An arginine on a loop of the target offered its positive charge to the binder, beside a stretch of helical surface lined with tyrosine and leucines. That target was an alpha-D-phosphohexomutase alpha/beta/alpha domain-containing protein from Selenomonas.

Here is its sequence: MNIMDNNLREVEQLIMESDFDPAGGNPEKSLKADVMENYVEQLLSAIDLRQLKPYKVVANTVNATAGPVINALEKKLPFDIVKVHNVFDRSFPNGVPDSNDQAMRDYTAAAVREQEADMGVLWDLDFGRCCLFDEKGEVIEGECKTRGMLVWILVLALLAKSDCRTVSELLPDRSFCFEKLVESLKQLSK

And here is the starting design, an 85-residue minibinder: PGAEEQMEMLGEKLDRLGALETMEYMIEPLLDEMEDEDDKYALLNAVRRPVNAALADDDEAYKKYVKAAEKLKRELEAKQAAIKQ

Predicted starting complex, target first:
């Protein structure tokens, strides 16, 4: 049996069984919940939760779909998450999410400083890209691939295993590279 | 060797699933406006079909299905705009 054919039939069946109201009622929440659960399960499979510390993190999702993801992850992560513009709103009342937008960066940095957070994160529309903020609210730029929903957790995992006390000590050049973070974390897990 | 490749594959998979979740949310206004049930099912199927390819790490199928979904979305947006005029 072709795995794509089998999964397609499952999706079609799920759609047929969903509470679907295209005229503006209750959209297909059950199907979205299944994708979310799959997403969270796969993300957490890569992380050793036992070695994370209860860091304080400002999470600016700019009213995009990253908000619901952060809500689901918060329940399973030890972090104290300060949510900024977390409610999904496709009218984007705070602007279309853009991790390069200076006003959004300034807002996130200010929240990091005000909250005395250990780190901040600002995601793009589809959360595949992000930028980070150290504990001083200074921007940490992503090189090449950012892997926006993984990288912030990897930085905090690395911080917890390192001799550094702060993100600014861990990343003094104010940049990150996903591949180097993975390599560094692998080395410390010996 | 391979742990870095596995994490890279996971990162790509998560990026793709996130993009698909965003696309599904963004088509909801179009679905709410449409009256043709066949068109609604076609659009939903087209947007959801790449999910299985992403879960299977099938890069060629993923790109093909996303391109098809974007094309269908544009066609249905144009059709809906013409109806509203």
């Amino acid at each position: 049996m072709n795995i794509m054919d089998n999964n397609l039939r499952e999706v079609e069946q799920l759609i047929m069984e969903s509470d679907f109201d295209p005229a503006g009622g209750n959209p297909e929440k059950s199907l979205k919940a299944d994708v979310m659960e799959n997403y969270v399960e796969q993300l957490l499979s890569a992380i050793d939760l036992r070695q994370l510390k209860p860091y304080k993190v400002v999470a600016n999702t700019v009213n995009a779909t990253a908000g619901p993801v952060i809500n689901a992850l918060e329940k399973k992560l030890p972090f104290d998450i300060v949510k900024v513009h977390n409610v999904f709103d496709r009218s984007f009342p705070n602007g279309v999410p853009d991790s390069n937008d200076q006003a959004m960066r300034d807002y996130t940095a200010a929240a990091v400083r005000e909250q005395e957070a250990d780190m901040g994160v600002l995601w793009d529309l589809d959360f595949g890209r992000c930028c980070l903020f150290d504990e001083k609210g200074e921007v940490i730029e992503g090189e090449c691939k950012t892997r926006g929903m993984l990288v912030w957790i990897l930085v905090l995992a690395l911080l917890a295993k390192s001799d550094c006390r702060t993100v600014s000590e861990l990343l003094p050049d104010r940049s990150f590279c996903f591949e180097k973070l993975v390599e560094s974390l692998k080395q410390l897990s010996k | 060797p391979g742990a870095e490749e596995q994490m890279e594959m996971l990162g790509e998979k998560l990026d793709r699933l996130g993009a698909l979740e965003t696309m599904e949310y963004m088509i909801e206004p179009l679905l709410d406006e449409m009256e043709d049930e066949d068109d609604k099912y076609a659009l939903l199927n087209a947007v959801r079909r790449p999910v299985n390819a992403a879960l299977a790490d099938d890069d060629e199928a993923y790109k093909k299905y996303v391109k098809a979904a974007e094309k269908l979305k544009r066609e249905l947006e144009a059709k809906q705009a013409a109806i509203k005029q």

The structures and outcomes that follow are a model's predictions, plausible but never measured. The binder's first helix ran along the site, from that arginine, Arg147, past the target's Tyr39 to its Arg90. Each trial altered the best design so far, which I'll call the incumbent.

The first trial was Leu14→Arg, in the first helix, where the leucine nestled among the target's Tyr39, Leu43 and Leu150. Against the target, this variant was predicted to perform far worse than the incumbent. It had no reliable pose, probably because a charge is costly to bury among hydrophobic side chains.

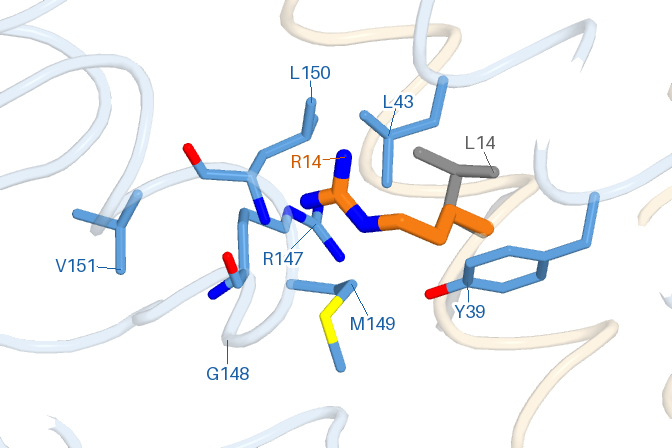
Leu14→Arg overlaid on the earlier pose, with the old side chain gray, the new one orange, and target residues including Tyr39, Leu43 and Leu150 blue. Only one of the repeated predictions is pictured each time, with dashes for its possible hydrogen bonds; the description keeps to bonds found in a majority of the models.

Gly18→Ser came one helical turn along, where glycine grazed the target's Tyr39 and Phe127. Predicted binding afterward was much weaker. The binder could not be placed with confidence, suggesting that even a small side chain disturbed this close approach.

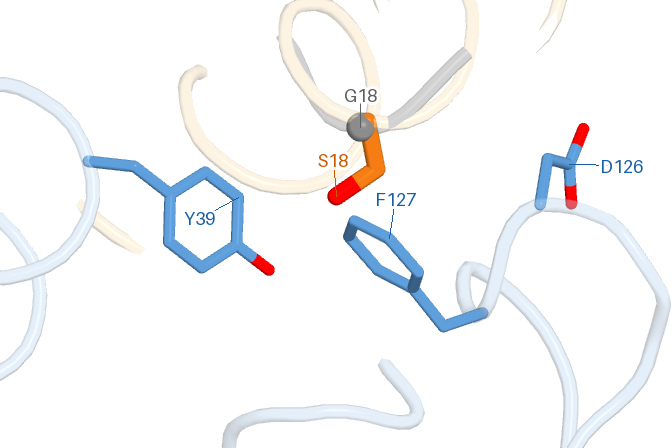
Gly18→Ser overlaid on the earlier pose, beside target Tyr39, Asp126 and Phe127.

In Tyr25→Trp + Asp32→Tyr, the original tyrosine lay against the target's Lys32, Thr65 and Phe88, while the aspartate had no lasting partner. The computed outcome, relative to the incumbent, was a large loss. No dependable pose emerged. Tryptophan may have been too bulky, but either substitution could have been responsible.

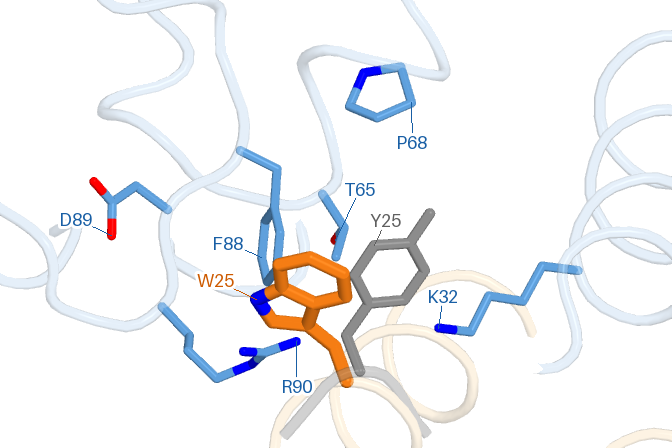
Tyr25→Trp overlaid on the earlier pose, near target Lys32, Thr65 and Phe88.

Leu14→Asn + Thr22→Ile replaced the leucine beside the target's Tyr39 and a threonine hydrogen-bonded to its Thr65. This variant was modelled as a far weaker binder than the incumbent. Its placement was uncertain. Putting an amide in a greasy patch and removing a bonding hydroxyl could each have hurt.

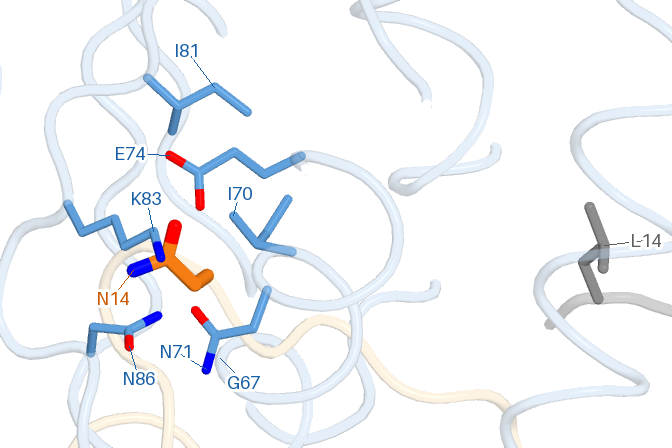
Leu14→Asn overlaid on the earlier pose, with target Ile70, Asn71 and Glu74.

Glu21→Trp changed a first-helix residue that only brushed the target's Met36. With this substitution, binding was expected to be far better. The pose shifted, the tryptophan settled against the target's Lys32, Met36, Pro68 and Val69, and binder Glu4 reached target Lys186. The broad ring probably covered a nonpolar patch that glutamate had left unused. This design became the incumbent.

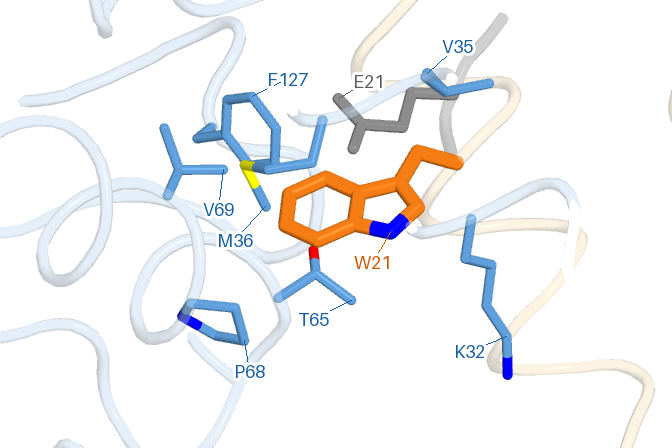
Glu21→Trp among target Lys32, Met36, Pro68 and Val69.

Met26→Phe altered a first-helix methionine that now rested on the target's Arg90 and Phe92. In the model, the variant performed far worse than the incumbent. Phenylalanine kept only Phe92 of that pair, and the binder moved, though its Trp21 and Glu24 gained hydrogen bonds to the target's backbone. Perhaps a flexible chain suited this loop better than a rigid ring.

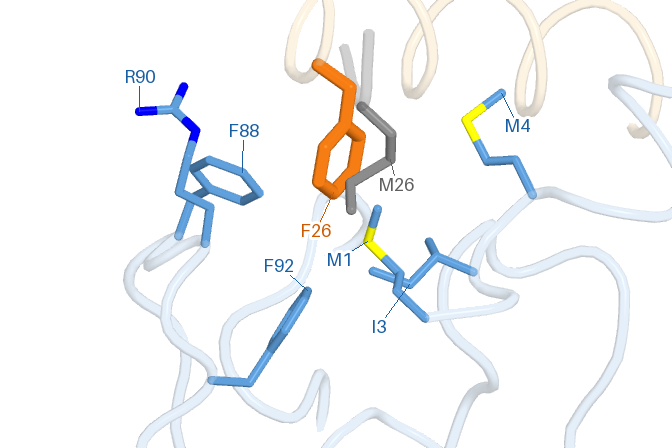
Met26→Phe beside target Phe88, Arg90 and Phe92.

Glu24→Lys reversed a first-helix charge lying against the target's Lys32. Computed binding after the swap was much weaker. In a shifted pose, the new lysine merely skimmed target Ile15, and binder Met26 left target Arg90. Repulsion from Lys32 was a plausible cause.

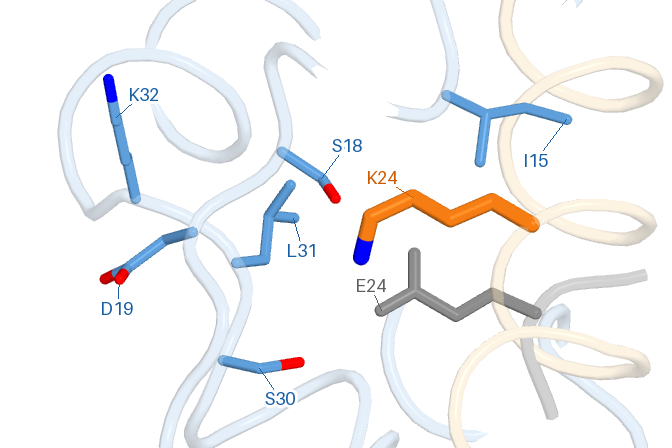
Glu24→Lys with target Ile15, Leu31 and Lys32.

Asp15→Glu lengthened a first-helix acid that formed a salt bridge with the target's Arg147. The predicted outcome against the incumbent was a loss. Glutamate touched target Thr146 instead, and as the pose moved, binder Glu12 also lost its bridge to Arg147. Apparently reach mattered as well as charge.

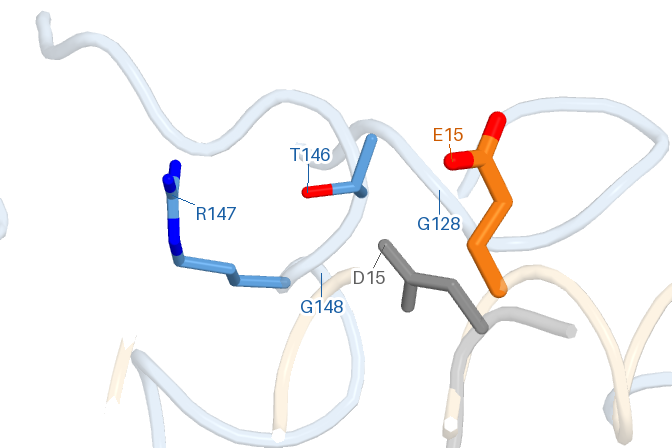
Asp15→Glu near target Thr146 and Arg147.

Ala3→Phe + Glu24→Leu changed an alanine with no steady contact, at the start of the first helix, and the glutamate beside target Lys32. This variant was predicted to be a far stronger binder than the incumbent. The pose adjusted, with Phe3 on the target's Val182 and Lys186, and Leu24 on its Leu31 and Lys32. Binder Glu4 gained a salt bridge to Lys186. Added hydrophobic contact probably helped, since even lysine has a greasy stem, but neither substitution was tested alone. Both joined Trp21 in the new incumbent.

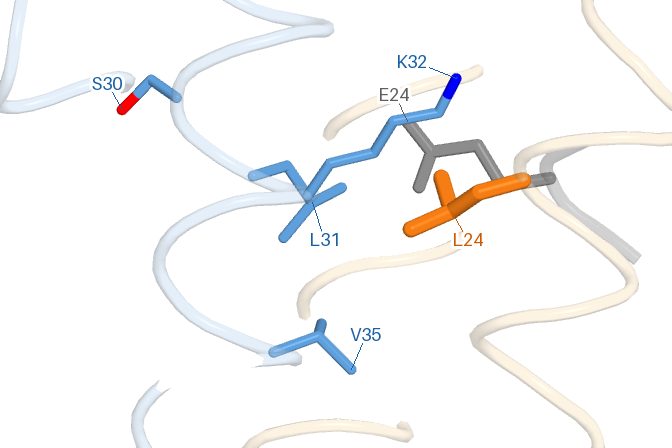
Glu24→Leu beside target Leu31, Lys32 and Val35.

Leu17→Phe + Leu31→Ala replaced first-helix leucines touching the target's Tyr39 and Glu28, respectively. With both made, binding was expected to be much poorer. Phenylalanine stayed on Tyr39, alanine lost contact, and binder Glu12 and Lys13 lost their bonds to target Arg147 and Gln42. Extra bulk at one position or lost packing at the other might explain it.

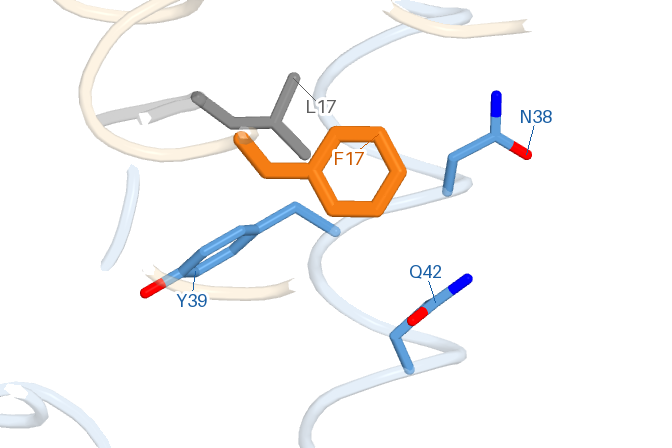
Leu17→Phe with target Asn38, Tyr39 and Gln42.

Asn45→Gln took us to the second helix, where asparagine touched the target's Asp19. The variant was predicted to perform on par with the incumbent, which stayed. Glutamine found no steady partner, so the original contact probably contributed little.

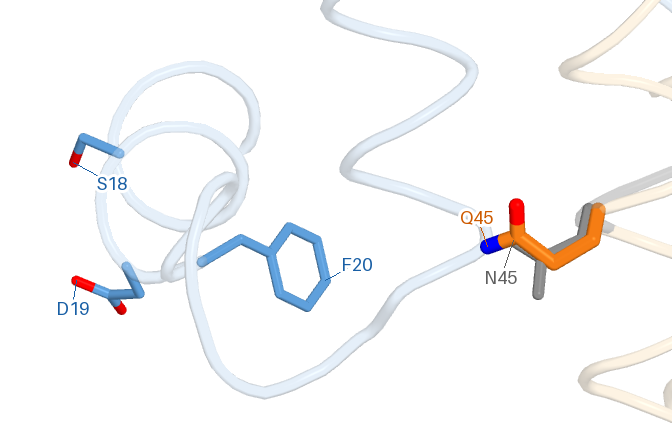
Asn45→Gln near target Ser18, Asp19 and Phe20.

Leu24→Trp enlarged the residue resting on the target's Leu31 and Lys32. Modelled binding afterward was much weaker. Tryptophan kept both partners and added target Glu28, so the contacts alone did not explain the result.

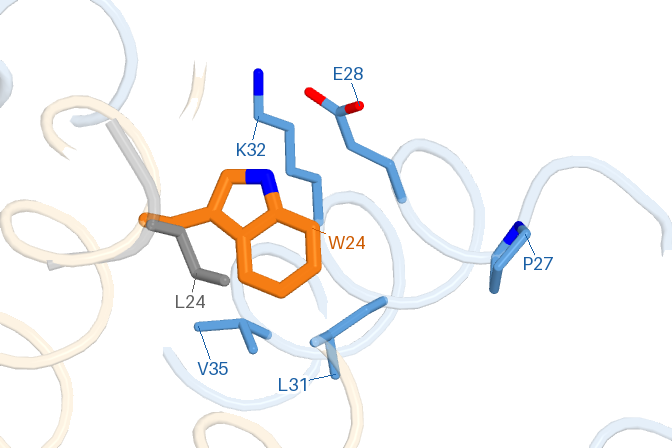
Leu24→Trp beside target Glu28, Leu31 and Lys32.

Gly18→Trp + Pro29→Gln replaced the glycine close to the target's Tyr39, Asp126 and Phe127, and a proline against its Arg90. Compared with the incumbent, the computed outcome was a large loss. Tryptophan reached target Ala66, Val69, Asp126 and Phe127, and glutamine hydrogen-bonded to Arg90, but binder Gly11 and Glu12 lost their bonds to target Arg147. Crowding at position 18 would fit the serine result, although the proline's removal may also have mattered.

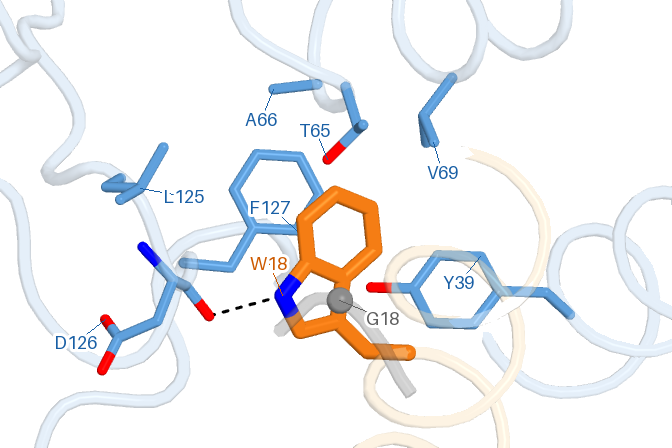
Gly18→Trp among target Ala66, Val69, Asp126 and Phe127.

Glu8→Asn removed a first-helix charge that bridged to the target's Lys145 and Arg147 but sat near its Glu179. This variant was about the same as the incumbent in predicted binding, and was not kept. Asparagine hydrogen-bonded to Arg147, and relief from repulsion may have offset the lost salt bridges.

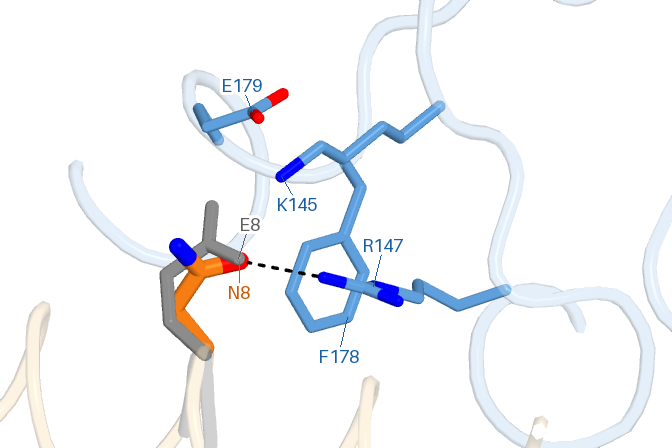
Glu8→Asn with target Lys145, Arg147 and Glu179.

Tyr41→Asp replaced a second-helix ring lying on the target's Pro27. With this substitution, binding was expected to be comparable, and the incumbent remained. Aspartate gave up that contact and sat near the like charge of target Asp19, suggesting a tolerant edge of the interface.

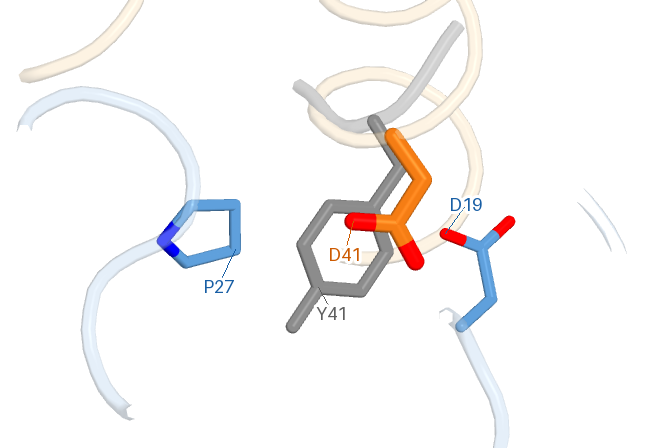
Tyr41→Asp near target Asp19 and Pro27.

Leu14→Phe + Asp15→Gln changed the leucine among the target's Tyr39, Leu43 and Leu150, and the aspartate paired with its Arg147. The variant was predicted to perform far worse than the incumbent. Phenylalanine retained the leucine's partners and added target Gln42, while glutamine traded the salt bridge for contact with target Thr146. That echoed Asp15→Glu and may explain the loss, though the larger ring could have contributed.

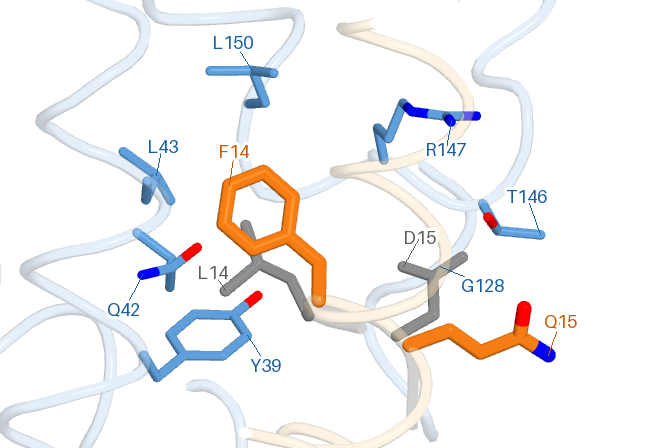
Leu14→Phe + Asp15→Gln with target Tyr39, Leu43, Thr146, Arg147 and Leu150.

The best design overall carried Ala3→Phe + Glu21→Trp + Glu24→Leu. It had a confidently modelled interface and was predicted to bind far better than the start.

Here is its sequence: PGFEEQMEMLGEKLDRLGALWTMLYMIEPLLDEMEDEDDKYALLNAVRRPVNAALADDDEAYKKYVKAAEKLKRELEAKQAAIKQ

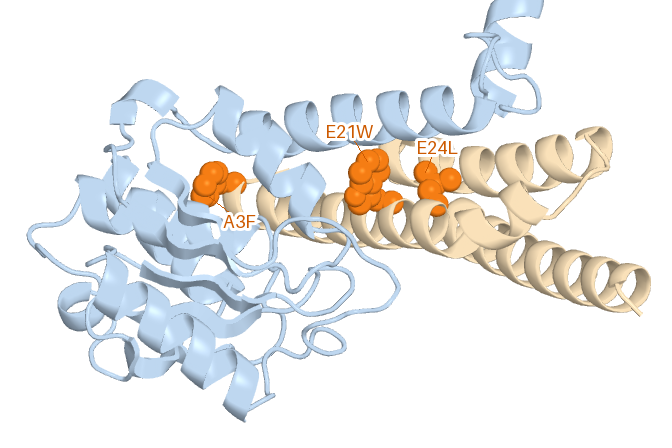
The final complex, with the target pale blue, the binder pale orange, and the substituted Phe3, Trp21 and Leu24 as orange spheres.

So what does this target want? The predictions favored a long helix with a large aromatic at binder position 21, covering the target's Met36, Pro68 and Val69. Along that helix they favored leucine at 14 for the patch around target Tyr39, glycine at 18 for close approach, flexible methionine at 26, and a short acid at 15 for target Arg147. Phenylalanine at 3 and leucine at 24 were favored as a pair. Thr22, Tyr25 and Leu17 of the binder also made contacts, but were changed only alongside other residues, while positions 8, 41 and 45 tolerated the substitutions tried.

The predictions argued against burying a charge at 14, adding a side chain at 18, lengthening the acid at 15, placing phenylalanine at 26, or putting lysine or tryptophan at 24. Extra bulk was favored where there seemed to be open nonpolar surface to cover, and new contacts alone were no guarantee of better predicted binding.